User: How can a minibinder grip a site that mixes an exposed strand, oily side chains and acidic groups? The target is a GntR family transcriptional regulator from Bacillota.

Target: MFFIDTLSEVPIYTQICNGIIKEIAEGNLKNGDELPSVRQLAKDFGINPMTVNKAYGILKSENIIEIDRRVGSIVYVRCTEKDIENIKENLQNLINEVKMRKLSKEFLIELIERSF

Starting binder: MRRLFRRLSAARAIEFVRRLIEAFRARGGRGNAEALESLAAAISARAKNSDGDLVVYAFYNDSGDLVIRIPGSNGRRPLILYFFNRRRRRRRR

Backbone model:
Amino acid sequence: MFFIDTLSEVPIYTQICNGIIKEIAEGNLKNGDELPSVRQLAKDFGINPMTVNKAYGILKSENIIEIDRRVGSIVYVRCTEKDIENIKENLQNLINEVKMRKLSKEFLIELIERSF
Amino acid sequence: MRRLFRRLSAARAIEFVRRLIEAFRARGGRGNAEALESLAAAISARAKNSDGDLVVYAFYNDSGDLVIRIPGSNGRRPLILYFFNRRRRRRRR
């Protein structure tokens, strides 16, 4: 399931990015799968193509897709050292929030185990 | 399927969308209706002014993906659901 809520305070391009990442994480999209073109997705959503283009540009810069002039946008997930550092930083931010709210380490471990 | 639209209460709109997703899956489409409960508030917000039903607009695009749009009052600020068709063109098998 991939959705855009235009009433949300989350920017539409962020929702597109998160939606595509989730579809890949859930196995609904795999390396080598074609994404809809910028024009097609913008038409289907009734949004400005530049918003979709921004989302696809972010996905490319984050090593999630490749953009090919002849075949379009293709899922191609890679993992660089920078990507691992970003995961570590996001994890530390999450841990800090858990500690600030006086939630236990065991709470976090349980949440992680249920999520995988 | 042709383009469809329906005017429905929020509860009936959720059920109609569930049936659309199930029909799409029966034809080999990807996705499920399990997350639809988490969207109930977003769907209901489109009818929040109480004077009207929701409008649910649904179609298959050229790639065979299922697109569902639920506009808000006056046709603005839609909720958009997108479900990928099982058959996606690939560079390699």

Advisor: It must satisfy backbone hydrogen bonds and cover hydrophobic surface without burying unpaired charges. Here the binder's fourth strand pairs with the target's N-terminal strand. All structures and outcomes that follow are computed, not measured. Residues are the binder's unless marked as the target's.

User: Arg30, in a loop, hydrogen-bonds to target Asn28. On strand 4, Leu79 touches target Asp5, and Tyr82 nestles among target Phe2, Pro36, Leu41, Asp44 and Phe45. Rate R30Q/L79F/Y82W: helps, hurts, or neutral?

Advisor: It hurts badly in the prediction. No reliable pose emerges, so crowding by the larger rings is only a guess.

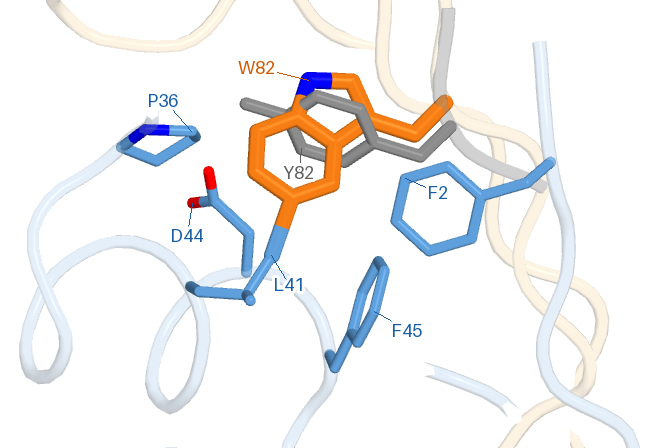
Y82W near target Phe2, Leu41 and Phe45, with the old side chain gray, the new orange and target residues blue. Only one of the repeated predictions is pictured each time, with dashes for its possible hydrogen bonds; the text counts only contacts that most of the models share.

User: Arg46 in helix 2 forms a salt bridge with target Asp5 and touches target Leu7; Leu81 grazes target Phe2 and Phe3. Does R46Y/L81I do anything to binding?

Advisor: Yes, predicted binding weakens greatly, leaving the pose uncertain. Losing the charge pair may contribute.

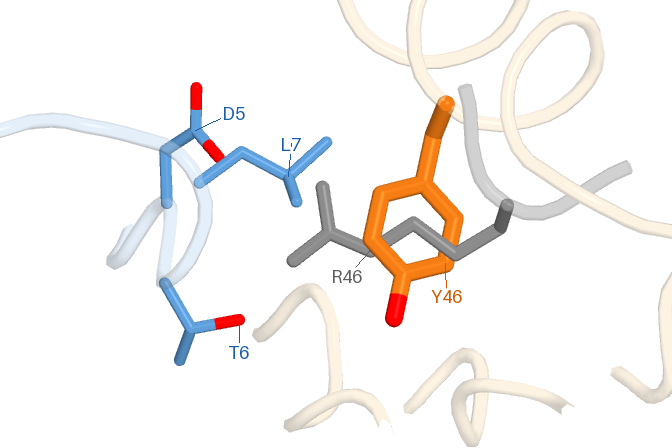
R46Y beside target Asp5, Thr6 and Leu7.

User: Leu79 meets target Asp5, Ile80 pairs backbones with target Ile4 and touches target Phe45, and Arg91 has no lasting contact. Report the expected outcome of L79F/I80V/R91K.

Advisor: Likely severely impaired, with no dependable pose to explain why. L79F recurs from step 1 but is not isolated.

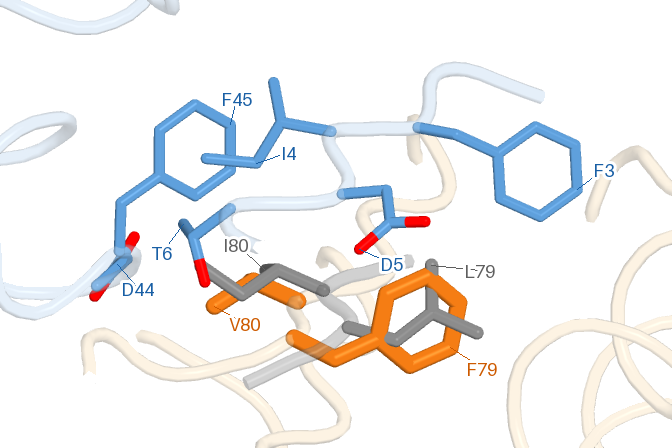
I80V and L79F near target Ile4, Asp5 and Phe45.

User: Loop residue Ser63 has no stable contact, and Leu81 skims target Phe2 and Phe3. Is S63Q/L81I expected to enhance or reduce affinity?

Advisor: Expected to enhance it greatly, making this the working design. Ile81 rests against target Phe3, Gln63 brushes target Glu34, and Ile21 and Phe24 reach target Met1. Beta-branched isoleucine may steady the strand, though it does not rescue step 2.

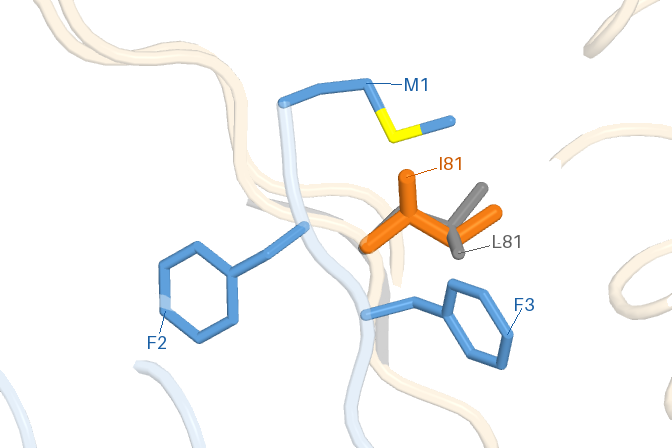
L81I beside target Met1, Phe2 and Phe3.

User: Val67 on strand 3 touches target Asp44, and Phe83 on strand 4 touches target Met1. True or false: V67I/F83W strengthens binding.

Advisor: False; modelled binding gets much weaker. Both contacts persist, but Ile21 and Phe24 lose target Met1. Perhaps the bulky indole displaces helix 1.

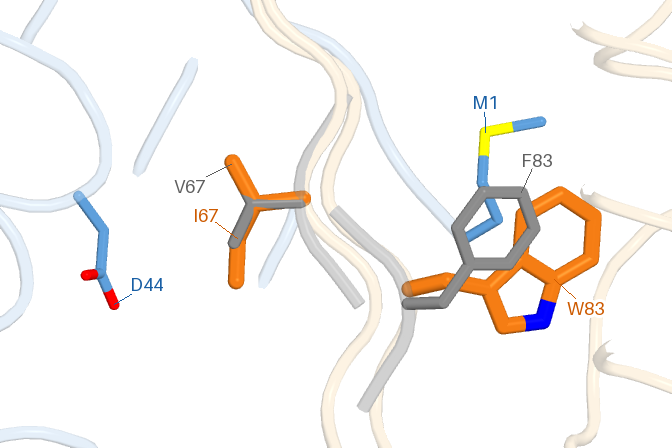
V67I and F83W with target Met1 and Asp44.

User: Arg46 engages target Asp5 and Leu7, and Phe83 meets target Met1. How does R46Y/F83W rate?

Advisor: It is predicted to hurt greatly. Tyr46 keeps target Leu7 but forfeits the salt bridge. Trp83 keeps target Met1 while helix 1 again lets go. Either loss could matter.

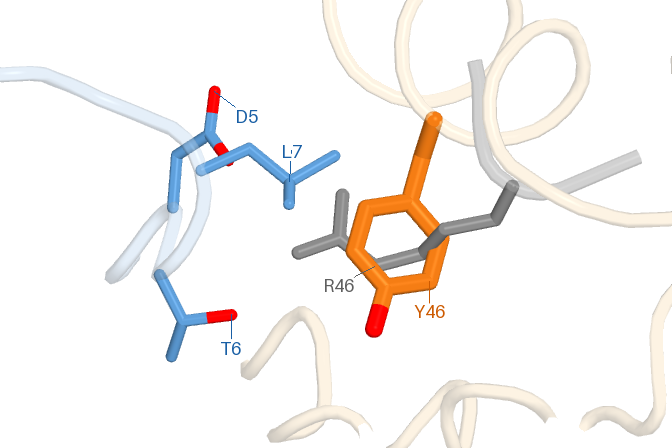
R46Y near target Asp5, Thr6 and Leu7.

User: Asn49 in helix 2 lacks a regular partner, while Phe83 has target Met1. Does N49R/F83W affect binding?

Advisor: Yes, computed binding drops sharply. Arg49 reaches target Leu7 and Trp83 stays on target Met1, but the same helix 1 contacts vanish, casting suspicion on tryptophan.

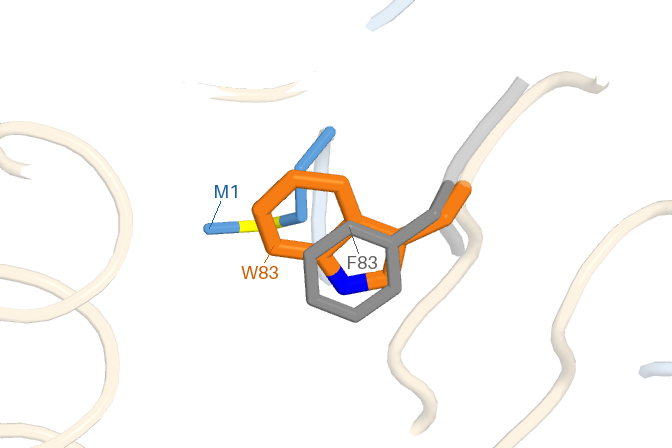
F83W beside target Met1.

User: Leu39 in helix 2 touches target Phe3, Arg46 target Asp5 and Leu7, and Phe83 target Met1. What is expected of L39I/R46Y/F83W?

Advisor: Likely far weaker than the working design. Without a trustworthy pose, the damage cannot be apportioned.

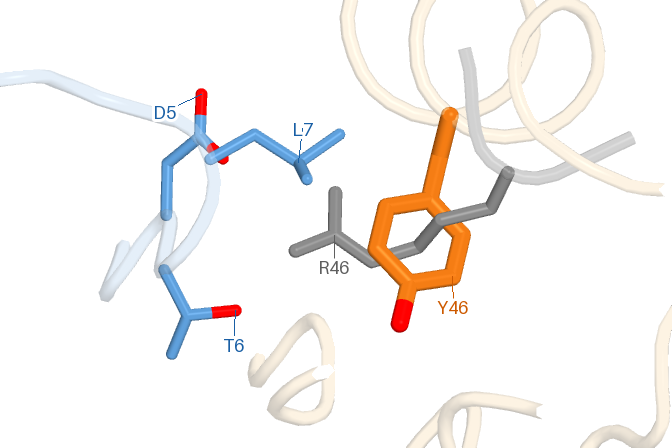
R46Y with target Asp5, Thr6 and Leu7.

User: Phe24 contacts target Met1 and Asn28, Ala35 grazes target Met1 and Phe3, and loop residue Arg77 holds target Thr6 and Leu7. Should F24N/A35G/R77Y enhance or reduce affinity?

Advisor: It is expected to reduce it. Tyr77 retains both partners, but Asn24 disengages and Gly35 only skims target Met1. Lost hydrophobic cover, or glycine loosening helix 2, could be responsible.

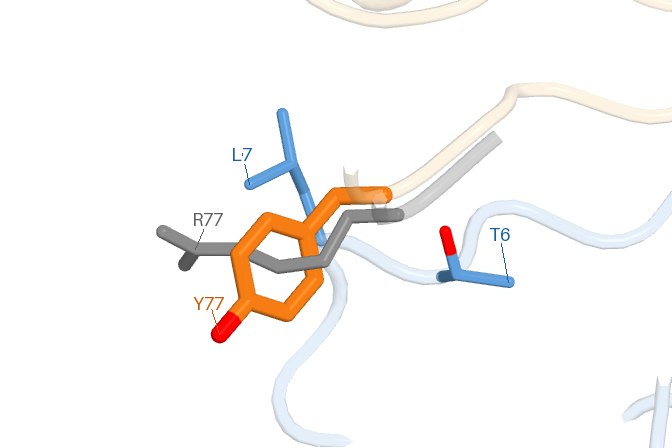
R77Y beside target Thr6 and Leu7.

User: Arg30 now hydrogen-bonds to target Glu26 and Asn28, and Phe83 lies against target Met1. True or false: R30M/F83L strengthens binding.

Advisor: False; predicted binding is far weaker. Met30 touches target Asn28 without either hydrogen bond, and Leu83 still meets target Met1. Losing polar contacts and an aromatic face may both cost something.

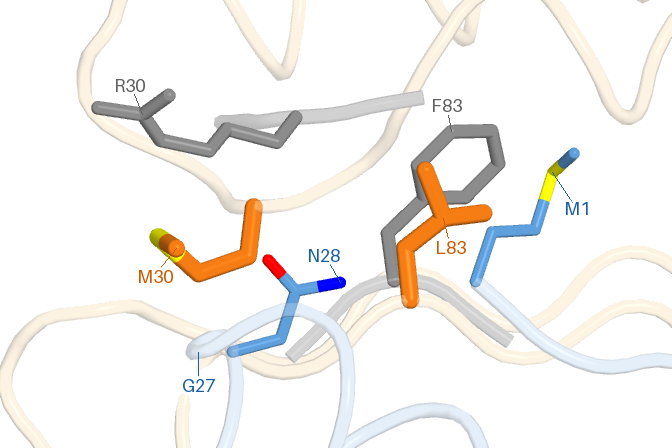
R30M and F83L near target Met1 and Asn28, with the old binder overlaid on the new pose.

User: Asp65 on strand 3 brushes target Pro36. Loop residue Phe84 sits among target Phe2, Glu23, Leu29, Leu35 and Pro36. Does D65K/F84W help, hurt, or neither?

Advisor: It hurts, by prediction. Trp84 keeps the same neighbors and Lys65 has no lasting contact. The extra bulk gains no partners, but the cause is unclear.

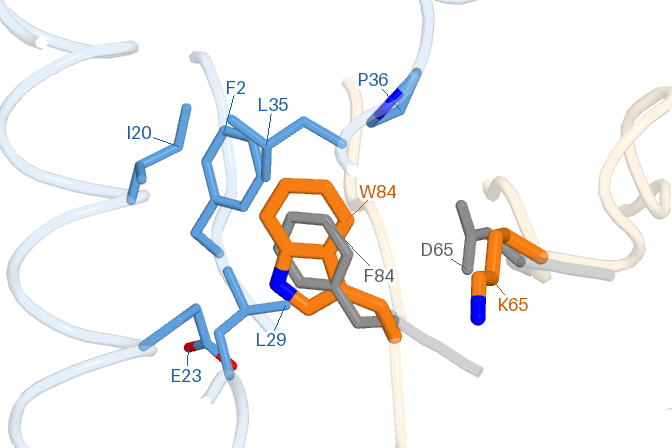
F84W and D65K with target Phe2, Leu29, Leu35 and Pro36.

User: Ile80 contacts target Ile4 and Phe45, while loop residues Arg27 and Asn85 hold nothing consistently. Does R27D/I80L/N85S change binding?

Advisor: Yes, predicted binding strengthens, and this becomes the working design. Leu80 keeps those partners, Asp27 and Ser85 stay unengaged, and Arg25 gains salt bridges to target Glu23 and Glu26. Leucine may fit better, or the loop may settle differently. Phe24 loses its contacts here too, so they seem dispensable.

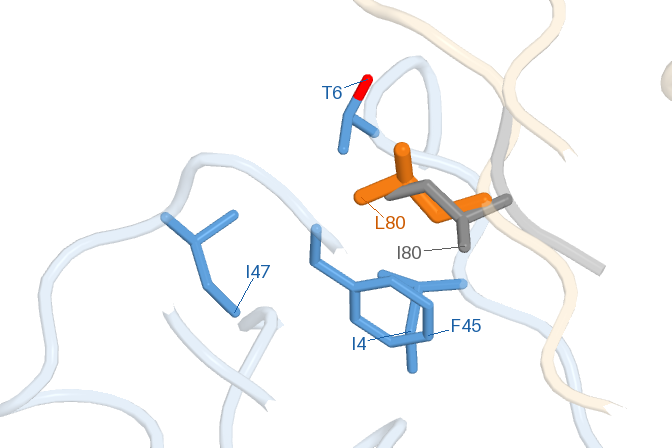
I80L among target Ile4, Phe45 and Ile47.

User: Ala42 in helix 2 just reaches target Asp5, and Arg87 in helix 3 has no fixed partner. Report the expected outcome of A42L/R87E.

Advisor: Likely heavily impaired. Leu42 finds target Phe3 and Glu87 stays free, but Ile21 loses target Met1 and the Arg25 bridges break. Leucine may act as a wedge.

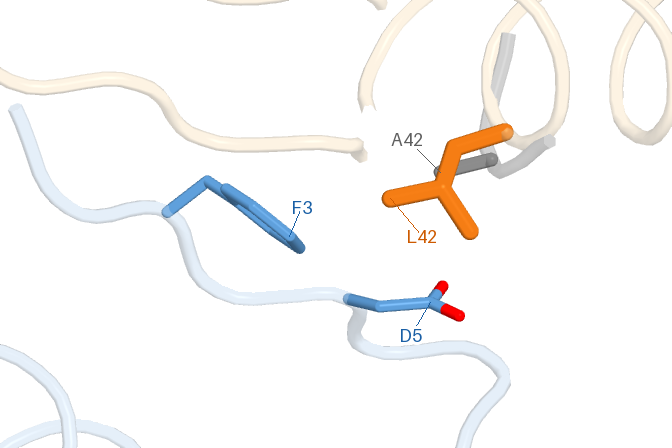
A42L beside target Phe3 and Asp5.

User: Val67 touches target Asp44 and Phe45. Arg77 touches target Leu7 and bonds through its backbone to target Thr6. Is V67I/R77Q enhancing or reducing?

Advisor: Expected to be neither, so it is not kept. Contacts are unchanged, plausibly because a backbone bond needs no particular side chain. This also points toward F83W as the trouble in step 5.

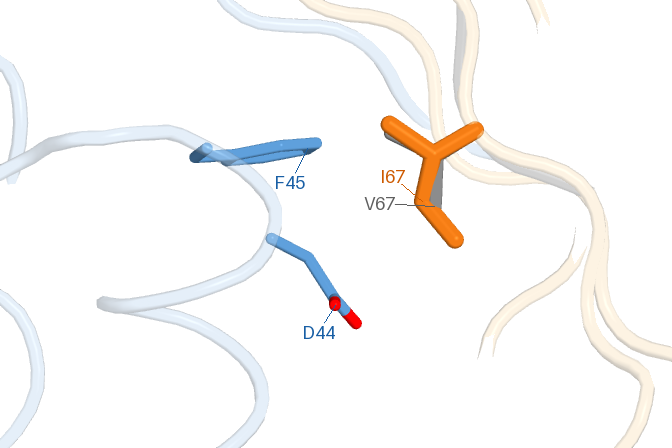
V67I beside target Asp44 and Phe45.

User: Leu39 covers target Met1 and Phe3, and Tyr82 contacts target Phe2, Pro36, Leu41 and Phe45. True or false: L39I/Y82F strengthens binding.

Advisor: False; computed binding falls steeply and the pose shifts. Ile39 disengages, and Phe82 moves to target Phe3, losing its backbone bond to target Phe2. Leucine's shape or tyrosine's hydroxyl may help keep the strands aligned.

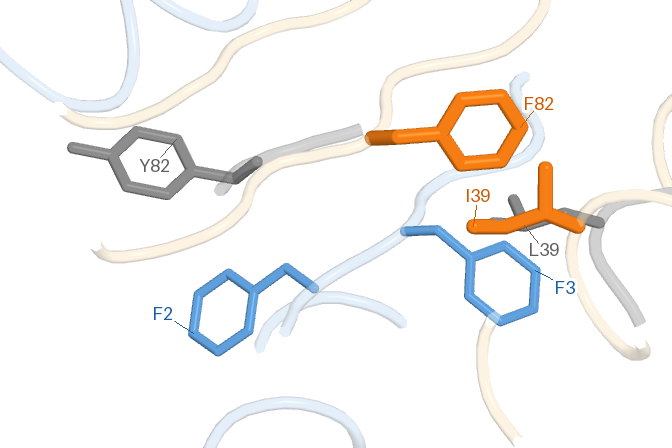
Y82F and L39I near target Phe2 and Phe3, with the old binder overlaid on the new pose.

User: Ala42 skims target Asp5, Arg46 holds target Asp5 and Leu7, and Phe83 meets target Met1. Rate A42L/R46Y/F83W.

Advisor: It hurts severely in the model. Leu42 touches target Phe3 and Asp5, Tyr46 hydrogen-bonds to target Asp5 and Thr6, and Trp83 keeps target Met1. These apparently cannot repay losing the Ile21 contact and the Arg25 and Arg46 salt bridges.

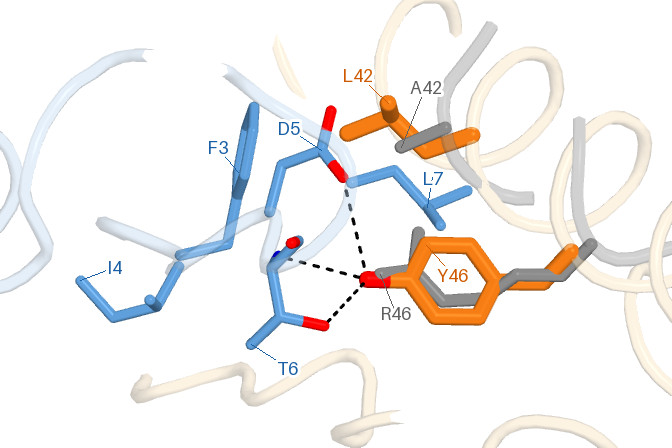
R46Y and A42L along target Phe3, Asp5, Thr6 and Leu7.

User: With Ala42 near target Asp5 and Phe83 on target Met1, does A42L/F83W alone do anything?

Advisor: Yes, it greatly weakens predicted binding. Leu42 meets target Phe3 and Trp83 target Met1, while Ile21 and Arg25 again lose their partners. Keeping Arg46 seemingly cannot offset the added bulk.

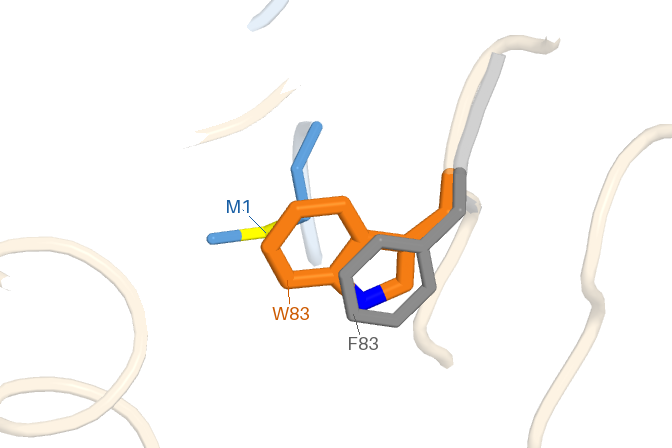
F83W next to target Met1.

User: Loop residue Ala26 is unengaged, Ala45 in helix 2 grazes target Leu7, and loop residue Asp62 brushes target Gln40. What is the outlook for A26Y/A45E/D62R?

Advisor: Likely comparable to the working design, which stays. Tyr26 hydrogen-bonds to the backbone of target Met1 and touches target Asn28, while Glu45 and Arg62 make little or no contact. Losing the Arg25 bridges may cancel the gain.

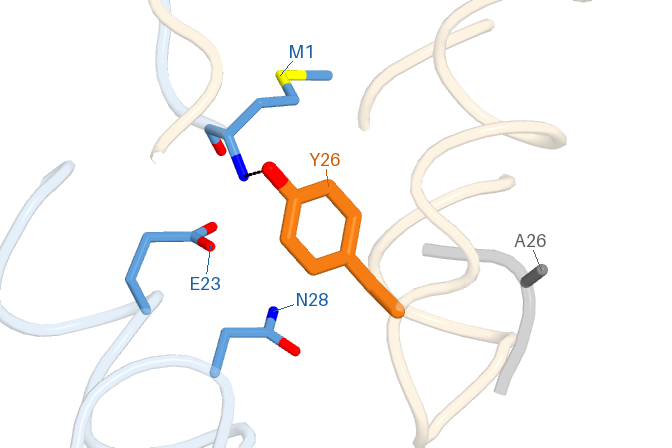
A26Y near target Met1, Glu23 and Asn28, with the old binder overlaid on the new pose.

User: Arg30 now bonds to the backbone of target Ser115, Phe59 on strand 2 touches target Asp44, and Leu80 contacts target Ile4 and Phe45. Should R30K/F59Y/L80I raise or lower affinity?

Advisor: It is expected to lower it. Tyr59 adds a hydrogen bond to target Asp44, but Lys30 lets go, and Ile80 loses its packing against target Ile4 while keeping the backbone bond. That fits a preference for leucine without proving it.

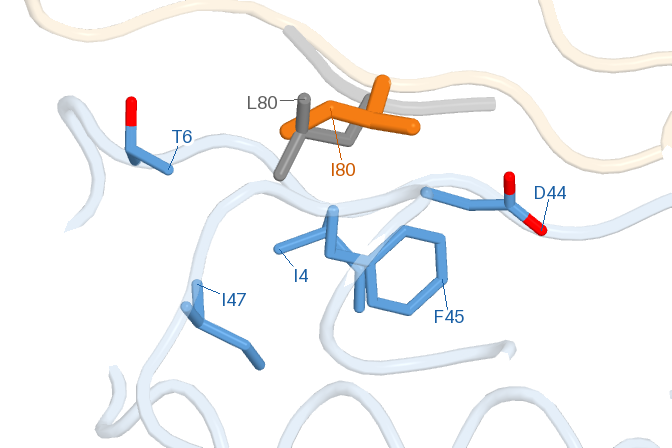
L80I among target Ile4, Phase45 and Ile47.

User: Which design comes out best overall?

Advisor: The one carrying S63Q/L81I and R27D/I80L/N85S, predicted to bind far better than the start, with a confidently modelled interface.

Final binder: MRRLFRRLSAARAIEFVRRLIEAFRADGGRGNAEALESLAAAISARAKNSDGDLVVYAFYNDQGDLVIRIPGSNGRRPLLIYFFSRRRRRRRR

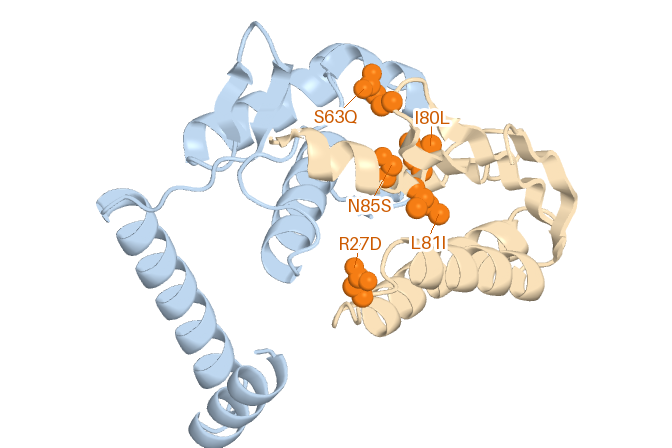
The final complex, with the target pale blue, the binder pale orange and side chains that differ from the start as orange spheres.

User: What does this target want from a binder?

Advisor: The predictions favor backbone pairing from Pro78, Leu80 and Tyr82 to target Thr6, Ile4 and Phe2. Around it they favor closely fitted hydrophobic groups: Leu80 and Tyr82 on target Phe45, Ile81 and Leu39 on target Phe3, Phe83 and Ile21 on target Met1, and Phe84 by target Leu29 and Leu35. Polar partners meet the acids, with Arg46 at target Asp5, Arg25 at target Glu23 and Glu26, and Asn61 at target Asp44.

Positions 67 and 77 appear to tolerate some change. Designs that enlarge Ala42 or Leu79, or replace Leu39, Arg30, Arg46, Tyr82 or Phe83, fare poorly, although no edit appears in isolation. Above all, the predictions favor preserving the fit around the target's N-terminal strand over adding bulk there to gain a contact.